Q: The target is DNA polymerase III subunit chi from Burkholderiales.

Target sequence: MSGEADGRVPTPGATAVAGRDPRAGAPGTGREIEFHLGVADKFDYACRLLRKIHARQLRCVVIGDARALTRLDAQLWSFDPQSFLPHMRLRAGQAIDPVLVRTPLWLADEAAVAGPADVLLNLGPQPADPQTLAQWARVVELVGDDEADLQAARQRWRLYRQAGHAPRDMRRDAGAGTGQGAPATPSADA

Starting minibinder: SEYLEIYFAMIKQLLKEAEELAPEAAEYLRKGLEEAEEARGDEKLALRIARDSYKKVLKEVEEAR

In silico complex, binder last:
Amino acid sequence: MSGEADGRVPTPGATAVAGRDPRAGAPGTGREIEFHLGVADKFDYACRLLRKIHARQLRCVVIGDARALTRLDAQLWSFDPQSFLPHMRLRAGQAIDPVLVRTPLWLADEAAVAGPADVLLNLGPQPADPQTLAQWARVVELVGDDEADLQAARQRWRLYRQAGHAPRDMRRDAGAGTGQGAPATPSADA
Amino acid sequence: SEYLEIYFAMIKQLLKEAEELAPEAAEYLRKGLEEAEEARGDEKLALRIARDSYKKVLKEVEEAR
Repeated sequence: MSGEADGRVPTPGATAVAGRDPRAGAPGTGREIEFHLGVADKFDYACRLLRKIHARQLRCVVIGDARALTRLDAQLWSFDPQSFLPHMRLRAGQAIDPVLVRTPLWLADEAAVAGPADVLLNLGPQPADPQTLAQWARVVELVGDDEADLQAARQRWRLYRQAGHAPRDMRRDAGAGTGQGAPATPSADA
Repeated sequence: SEYLEIYFAMIKQLLKEAEELAPEAAEYLRKGLEEAEEARGDEKLALRIARDSYKKVLKEVEEAR
């Protein structure tokens, strides 16, 4: 039975059912979750991170609230005129042409609606579903420097720990929390 | 290339919505698709035409919603 049997909307859950991704966590092992804290401009940070992920030929799903995803979508079209970063914003109920399933970057209200991917990037404030996190090769949580975003991140951190995962503070990127500019992602290995 | 085919599919999907909500934008997008198809021999040019056409019309369709 194919692990993609749930129709034309690929999901990380469908991928996990289909088989073992060598980048997915081992069965019964919690996974590391990277928290990038104190990011002054999450949208610029996300654009730069997505460009690096794409340059390594990895696929990424971005989740967040609808307003944040709309803004990121627009910024990705224009932040680097010389890059070709195909990305697809997926809204609830939207039919997906099968060719578009292979789009390398997805912006989705829920991770379940996107195709197979390597990296989950969460803009917050809501957590990703903790039961699906082991299916990703890499999980990145972005946290702005305002109080509301910090509070929401603490709740996501606690939820992930309670679910058996290992949140990690990625403070070695340049400018974390106070600096401006182009923080190099600490995940250049991605 | 795979990216050009992805952009073409995105354009065709947007065209369906644009034909209902923004017919002049749909005409512009259709012409952009034709130009990108004609430019296939120069992949970077074809990619740029497709991307720029889609980006412009997406904004107009979203405003028409």

All structures and effects on binding here are computed predictions, not measurements.

True or false: lysine in place of the binder's Leu58 strengthens binding.

A: True, predicted binding improves. Leu58, in helix 3, only grazes the target's Asp73 and Trp77. Lysine forms a salt bridge with Asp73, and that pairing of opposite charges probably explains the gain. This becomes the working design.

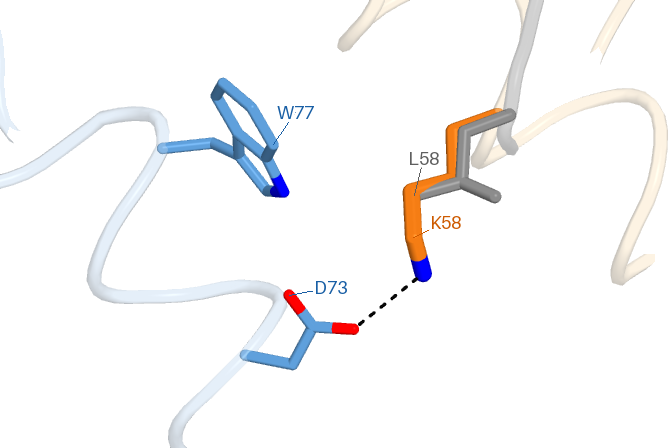
Lysine in place of Leu58 near target Asp73 and Trp77, with the old side chain gray, the new one orange and target residues blue. These views use one predicted model apiece and draw its polar contacts as dashes; a bond that most other predictions lack is treated as absent in the text.

Q: Judge arginine in place of Leu47: does binding drop?

A: Yes, it is predicted to drop sharply. Leu47, in helix 3, rests against the target's Phe84, whereas the arginine variant has no reliably placed complex. A charged group may be a poor substitute beside that greasy ring. Leucine stays.

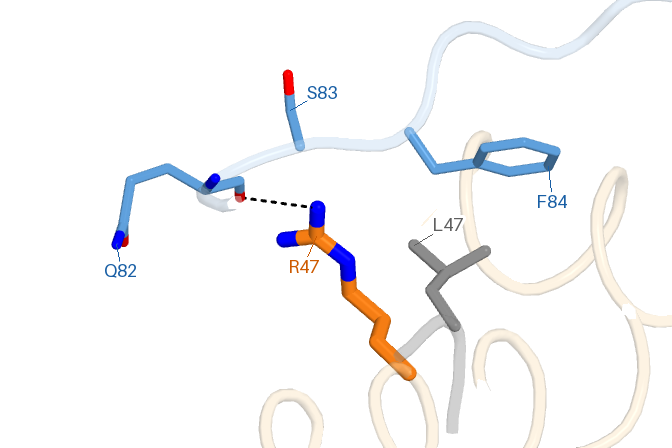
Arginine in place of Leu47, with target Gln82, Ser83 and Phe84.

Q: Categorise lysine in place of Glu24: affinity-enhancing, affinity-reducing or affinity-neutral.

A: Affinity-reducing in the prediction, so glutamate stays. Neither side chain at this helix 2 position makes lasting contact with the target, and the contacts do not explain the loss.

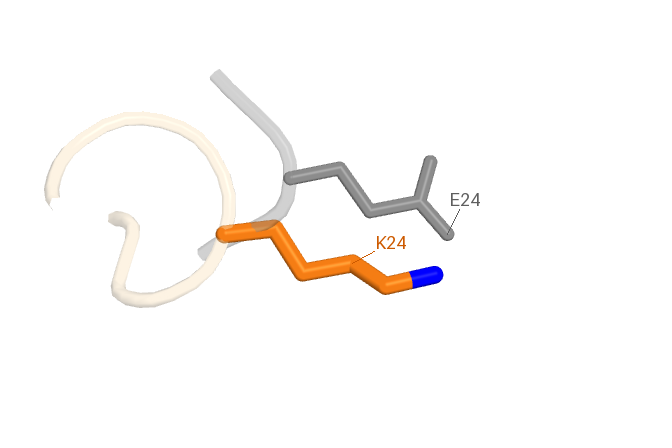
Lysine in place of Glu24, with no target residue close enough to show.

Q: Should methionine in place of Leu47 bind worse than the working design?

A: Yes, it is expected to bind worse. Leucine lies against the target's Phe84, but with methionine the binder's placement is uncertain. Both are hydrophobic, so leucine's branched shape may matter too, and it is kept.

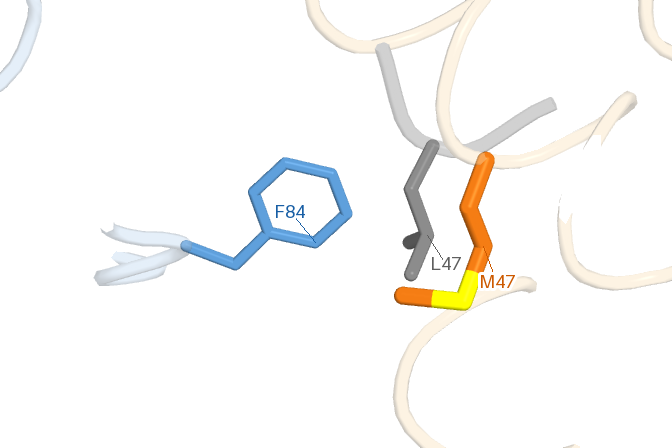
Methionine in place of Leu47, beside target Phe84.

Q: Any binding penalty from glutamine in place of Ile6?

A: Yes, a large predicted penalty. Ile6, in helix 1, lightly brushes the target's Pro86, Val99, Leu100, Arg102, Thr103 and Pro104. Glutamine gives no trustworthy bound arrangement, perhaps because a polar amide suits this largely nonpolar patch poorly. Isoleucine remains.

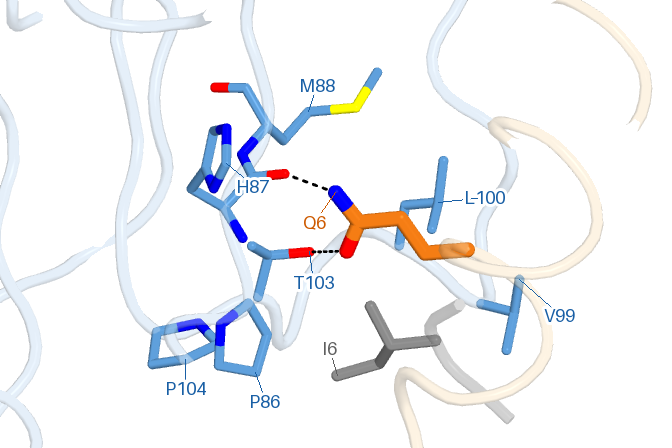
Glutamine in place of Ile6, among target residues including Pro86, Val99, Leu100 and Pro104.

Q: With leucine in place of Ile6 and phenylalanine in place of Tyr54, does the binder bind less or more avidly?

A: Less avidly, by prediction, so neither is kept. Leu6 settles against the target's Leu100 and Thr103, and Phe54, in helix 3, meets target Trp77 as tyrosine does. The binder's Glu62 also trades an unfavorable approach to target Asp73 for a salt bridge with target Arg91. These contacts do not account for the loss, and neither mutation can be singled out.

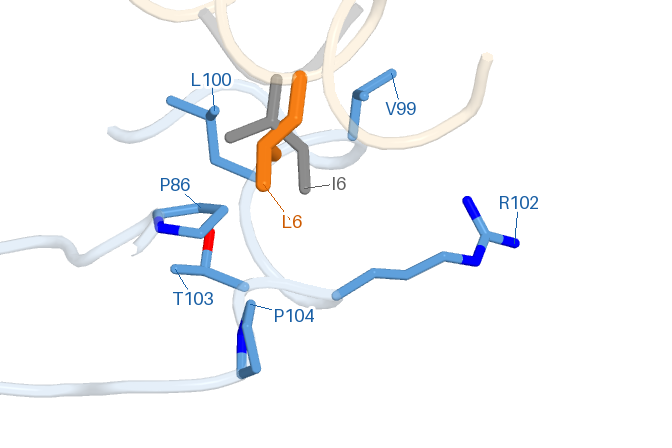
Leucine in place of Ile6, with target residues including Leu100 and Thr103.

Q: True or false: aspartate in place of Arg51 strengthens binding.

A: False; predicted binding is essentially unchanged. Arg51, in helix 3, lies against the target's Trp77 and Phe84 and hydrogen-bonds to the backbone of its Pro81 and Ser83. Aspartate retains only the Phe84 contact, suggesting that the others add little net benefit. The working design keeps arginine.

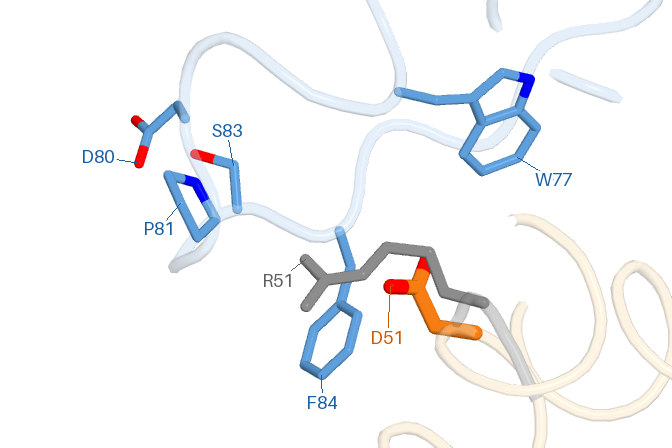
Aspartate in place of Arg51, with target Trp77, Asp80, Pro81, Ser83 and Phe84.

Q: Judge aspartate in place of Tyr3: does binding drop?

A: No, it climbs in the prediction. Tyr3, in helix 1, hydrogen-bonds to the target's His54 and packs against its His54, Pro86 and Pro104. Aspartate preserves the hydrogen bond and the Pro86 contact, while the binder's Ile6 now packs against target Pro86, Arg102 and Thr103. The smaller side chain may let the helix seat better. Asp3 joins the working design.

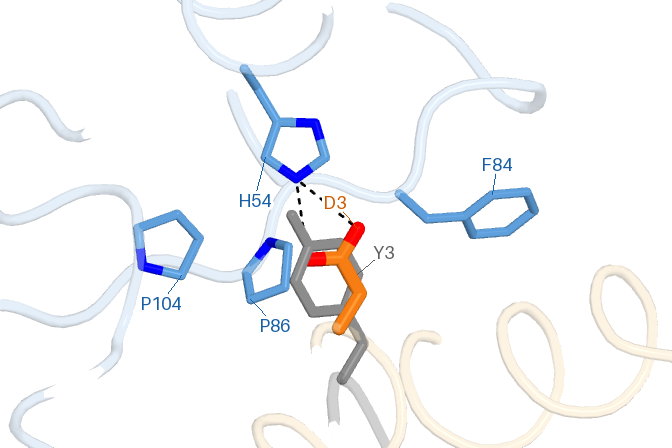
Aspartate in place of Tyr3, with target His54, Phe84, Pro86 and Pro104.

Q: How would you categorise glutamate in place of Gln13 together with leucine in place of Lys58?

A: Affinity-reducing, as modelled. Gln13, in helix 1, touches the target's Leu100; glutamate does too, but also brings its negative charge up against target Asp97. Leu58 exchanges the salt bridge to target Asp73 for packing against target Trp77, and the binder's Ile6 loses target Arg102. Both charge changes plausibly hurt, though their shares are unknown. Neither is carried forward.

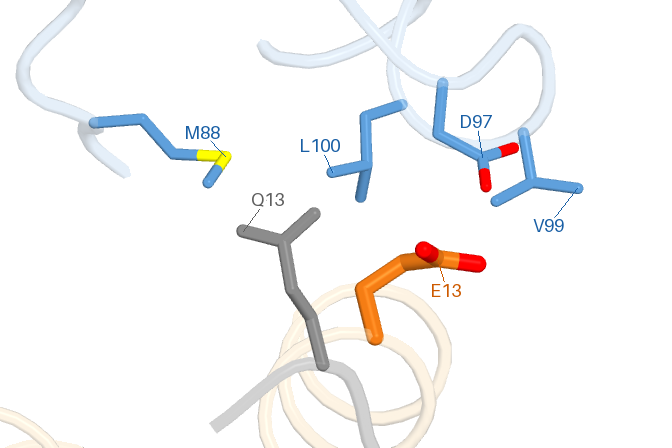
Glutamate in place of Gln13, with target Met88, Asp97, Val99 and Leu100.

Q: Should a variant with asparagine in place of Asp3 and phenylalanine in place of Leu47 bind worse than the working design?

A: Yes, far worse in the prediction, so both are set aside. Asn3 retains aspartate's contacts with the target's His54 and Pro86. Phe47 still meets target Phe84, but the binder's Arg48 and Arg51 lose that ring. Crowding by phenylalanine is one possibility, although this step cannot separate the mutations.

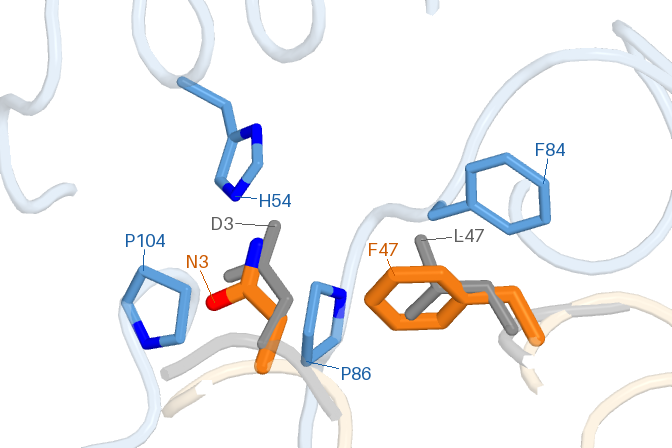
Asparagine in place of Asp3 and phenylalanine in place of Leu47, with target His54, Phe84, Pro86 and Pro104.

Q: Any penalty from aspartate in place of Glu2 plus arginine in place of Lys55?

A: None; it's a predicted bonus, and both enter the working design. Position 2, in a loop, keeps its salt bridge with the target's Arg102. In helix 3, Lys55 simply leans on target Trp77, whereas arginine also hydrogen-bonds to that residue's backbone and touches target Ser78. Those additions may help, but the gain belongs to the pair.

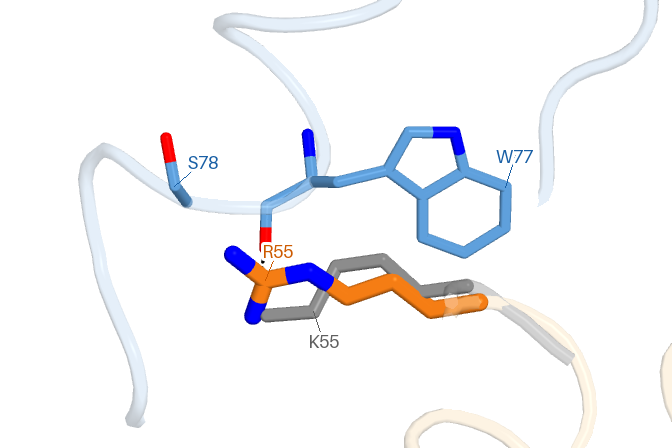
Arginine in place of Lys55, with target Trp77 and Ser78.

Q: Does alanine in place of Lys58 make binding less or more avid?

A: Less avid, as computed. Alanine has no stable contact with the target, so the salt bridge to its Asp73 disappears, again suggesting that the charge is useful. Helix 1 contacts also shift, with the binder's Tyr7 gaining target Phe84 but losing a hydrogen bond to the backbone of target Leu85. Lysine stays.

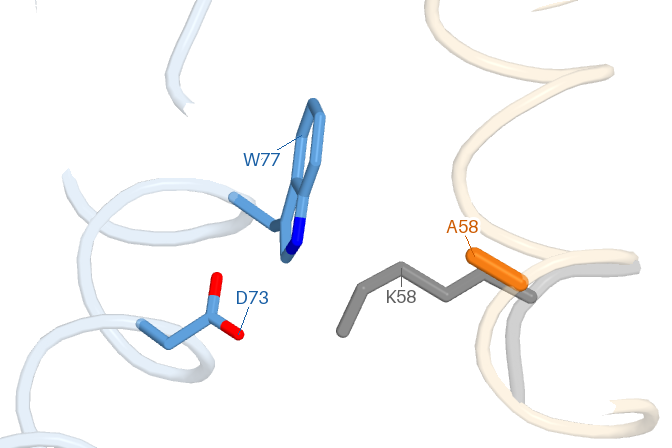
Alanine in place of Lys58, with target Asp73 and Trp77.

Q: True or false: phenylalanine in place of Arg51 strengthens binding.

A: False; modelled binding is about the same. The ring packs against the target's Trp77, Pro81 and Phe84 but cannot make arginine's hydrogen bonds. Among other shifts, the binder's Tyr7 gains a hydrogen bond to the backbone of target Phe84, while its Ile6 loses target Pro86. Gains and losses may cancel, and Arg51 is retained.

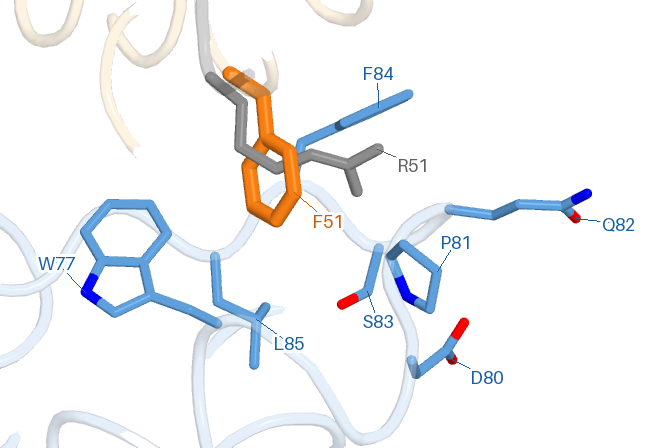
Phenylalanine in place of Arg51, with target residues including Trp77, Pro81 and Phe84.

Q: Judge glutamine in place of Arg55: does binding drop?

A: Yes, predicted binding drops steeply. Glutamine still touches the target's Trp77 but loses the hydrogen bond to its backbone and the contact with target Ser78. The binder's Arg51 switches a backbone hydrogen bond from target Pro81 to Trp77, apparently without compensating. Arginine's reach and charge may both matter at position 55, and it stays.

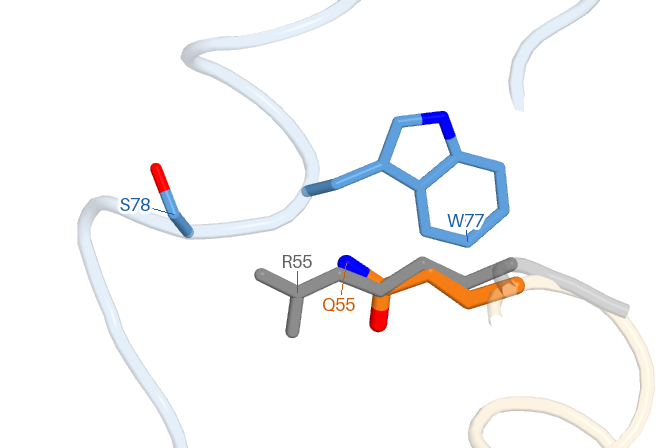
Glutamine in place of Arg55, with target Trp77 and Ser78.

Q: Is glutamate in place of Arg48 affinity-enhancing, affinity-reducing or affinity-neutral?

A: Strongly affinity-reducing in the prediction, so arginine remains. Either side chain at this helix 3 position meets the target's Phe84. Elsewhere, the binder's Tyr7 loses its hydrogen bond to target Leu85, and its Arg55 loses target Ser78. Reversing the charge may unsettle the binder's seating, but the local contacts do not explain so large a loss.

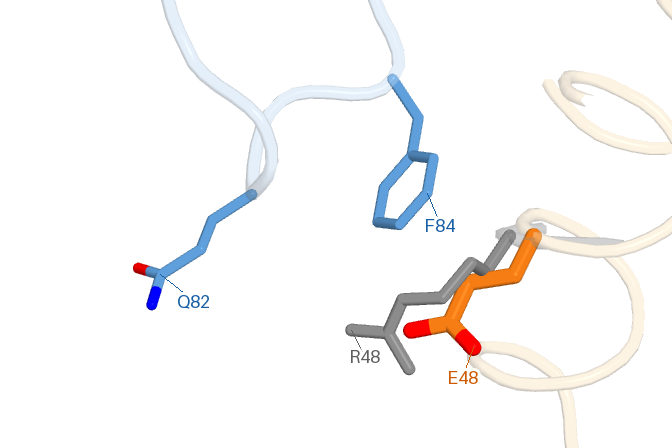
Glutamate in place of Arg48, with target Gln82 and Phe84.

Q: Should methionine in place of Tyr54, combined with lysine in place of Arg55, bind worse than the working design?

A: Yes, it is expected to bind far worse, and neither is adopted. Both new residues still touch the target's Trp77, and lysine keeps target Ser78, but the aromatic ring at 54 and the hydrogen bond from 55 are gone. Either loss could contribute. The binder's Met10 also moves from target Met88 to His87.

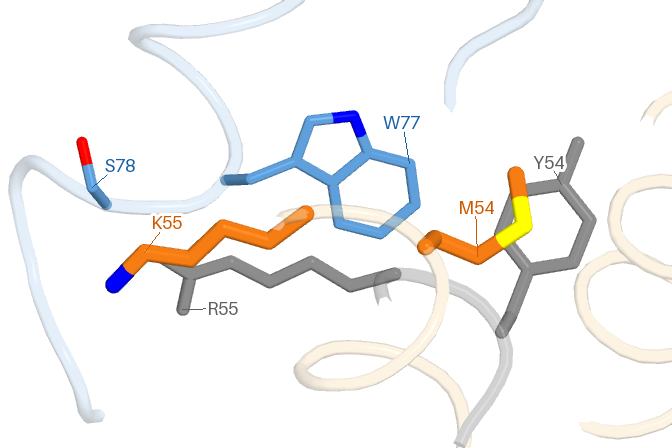
Methionine in place of Tyr54 and lysine in place of Arg55, with target Trp77 and Ser78.

Q: Any binding penalty from phenylalanine in place of Leu47 alone?

A: Yes, a heavy predicted penalty, so leucine stays. Phenylalanine, like leucine, meets the target's Phe84, but the binder's Arg48 and Arg51 again lose that ring, and Arg51 loses its hydrogen bond to target Ser83. The bulkier side chain seems to displace its neighbors, which could be enough to explain the earlier loss alongside Asn3.

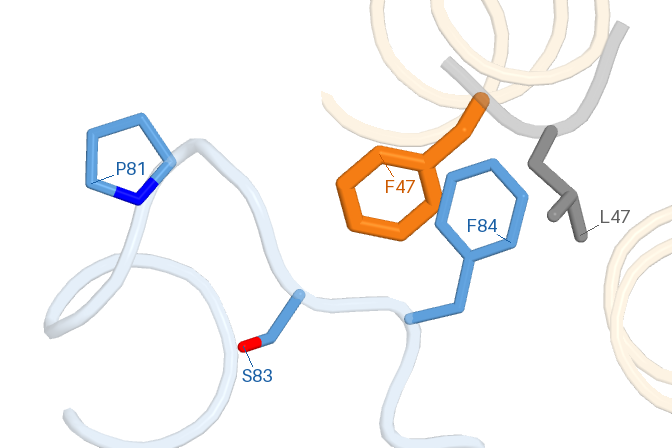
Phenylalanine in place of Leu47, with target Pro81, Ser83 and Phe84.

Q: Which design comes out best?

A: The one with aspartate in place of both Glu2 and Tyr3, arginine in place of Lys55 and lysine in place of Leu58. It is predicted to bind far better than the start, with a confidently modelled interface.

Final sequence: SDDLEIYFAMIKQLLKEAEELAPEAAEYLRKGLEEAEEARGDEKLALRIARDSYRKVKKEVEEAR

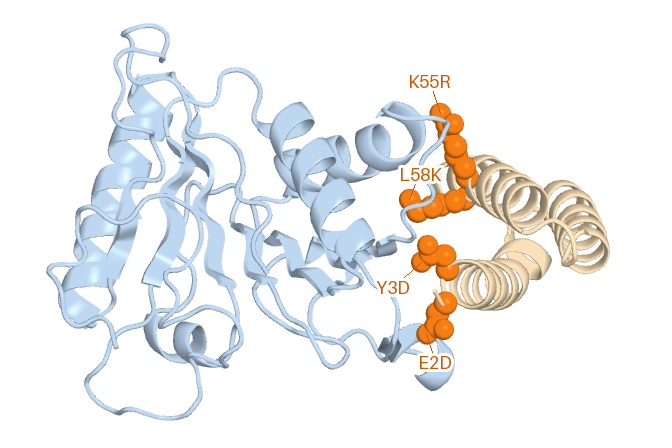
The final complex, with the target pale blue, the binder pale orange and side chains that differ from the start as orange spheres.

Q: What does this target want from a binder?

A: The predictions favor a helix 3 fitted around the target's Phe84 and Trp77. Beside Phe84, they prefer leucine at binder position 47 and arginine at 48. Beside Trp77, they favor Arg55, which reaches the target's backbone, and possibly Tyr54, though that is never changed alone. Lys58 supplies a positive partner for target Asp73. Position 51 looks well connected yet tolerates both aspartate and phenylalanine.

On helix 1, they favor a small hydrogen-bonding Asp3 facing target His54 and a hydrophobic Ile6 against the patch around target Pro86. Just before the helix, an acidic residue at 2 pairs with target Arg102. The binder's Tyr7, Ala9 and Met10 add packing, but no alternatives are tested.

The predictions argue against arginine, methionine or phenylalanine at 47, glutamine at 6 or 55, glutamate at 48 and removing the charge at 58. More tentatively, they discourage an acid at 13, beside target Asp97. Lysine at 24 is also disfavored, even though it lies away from the interface.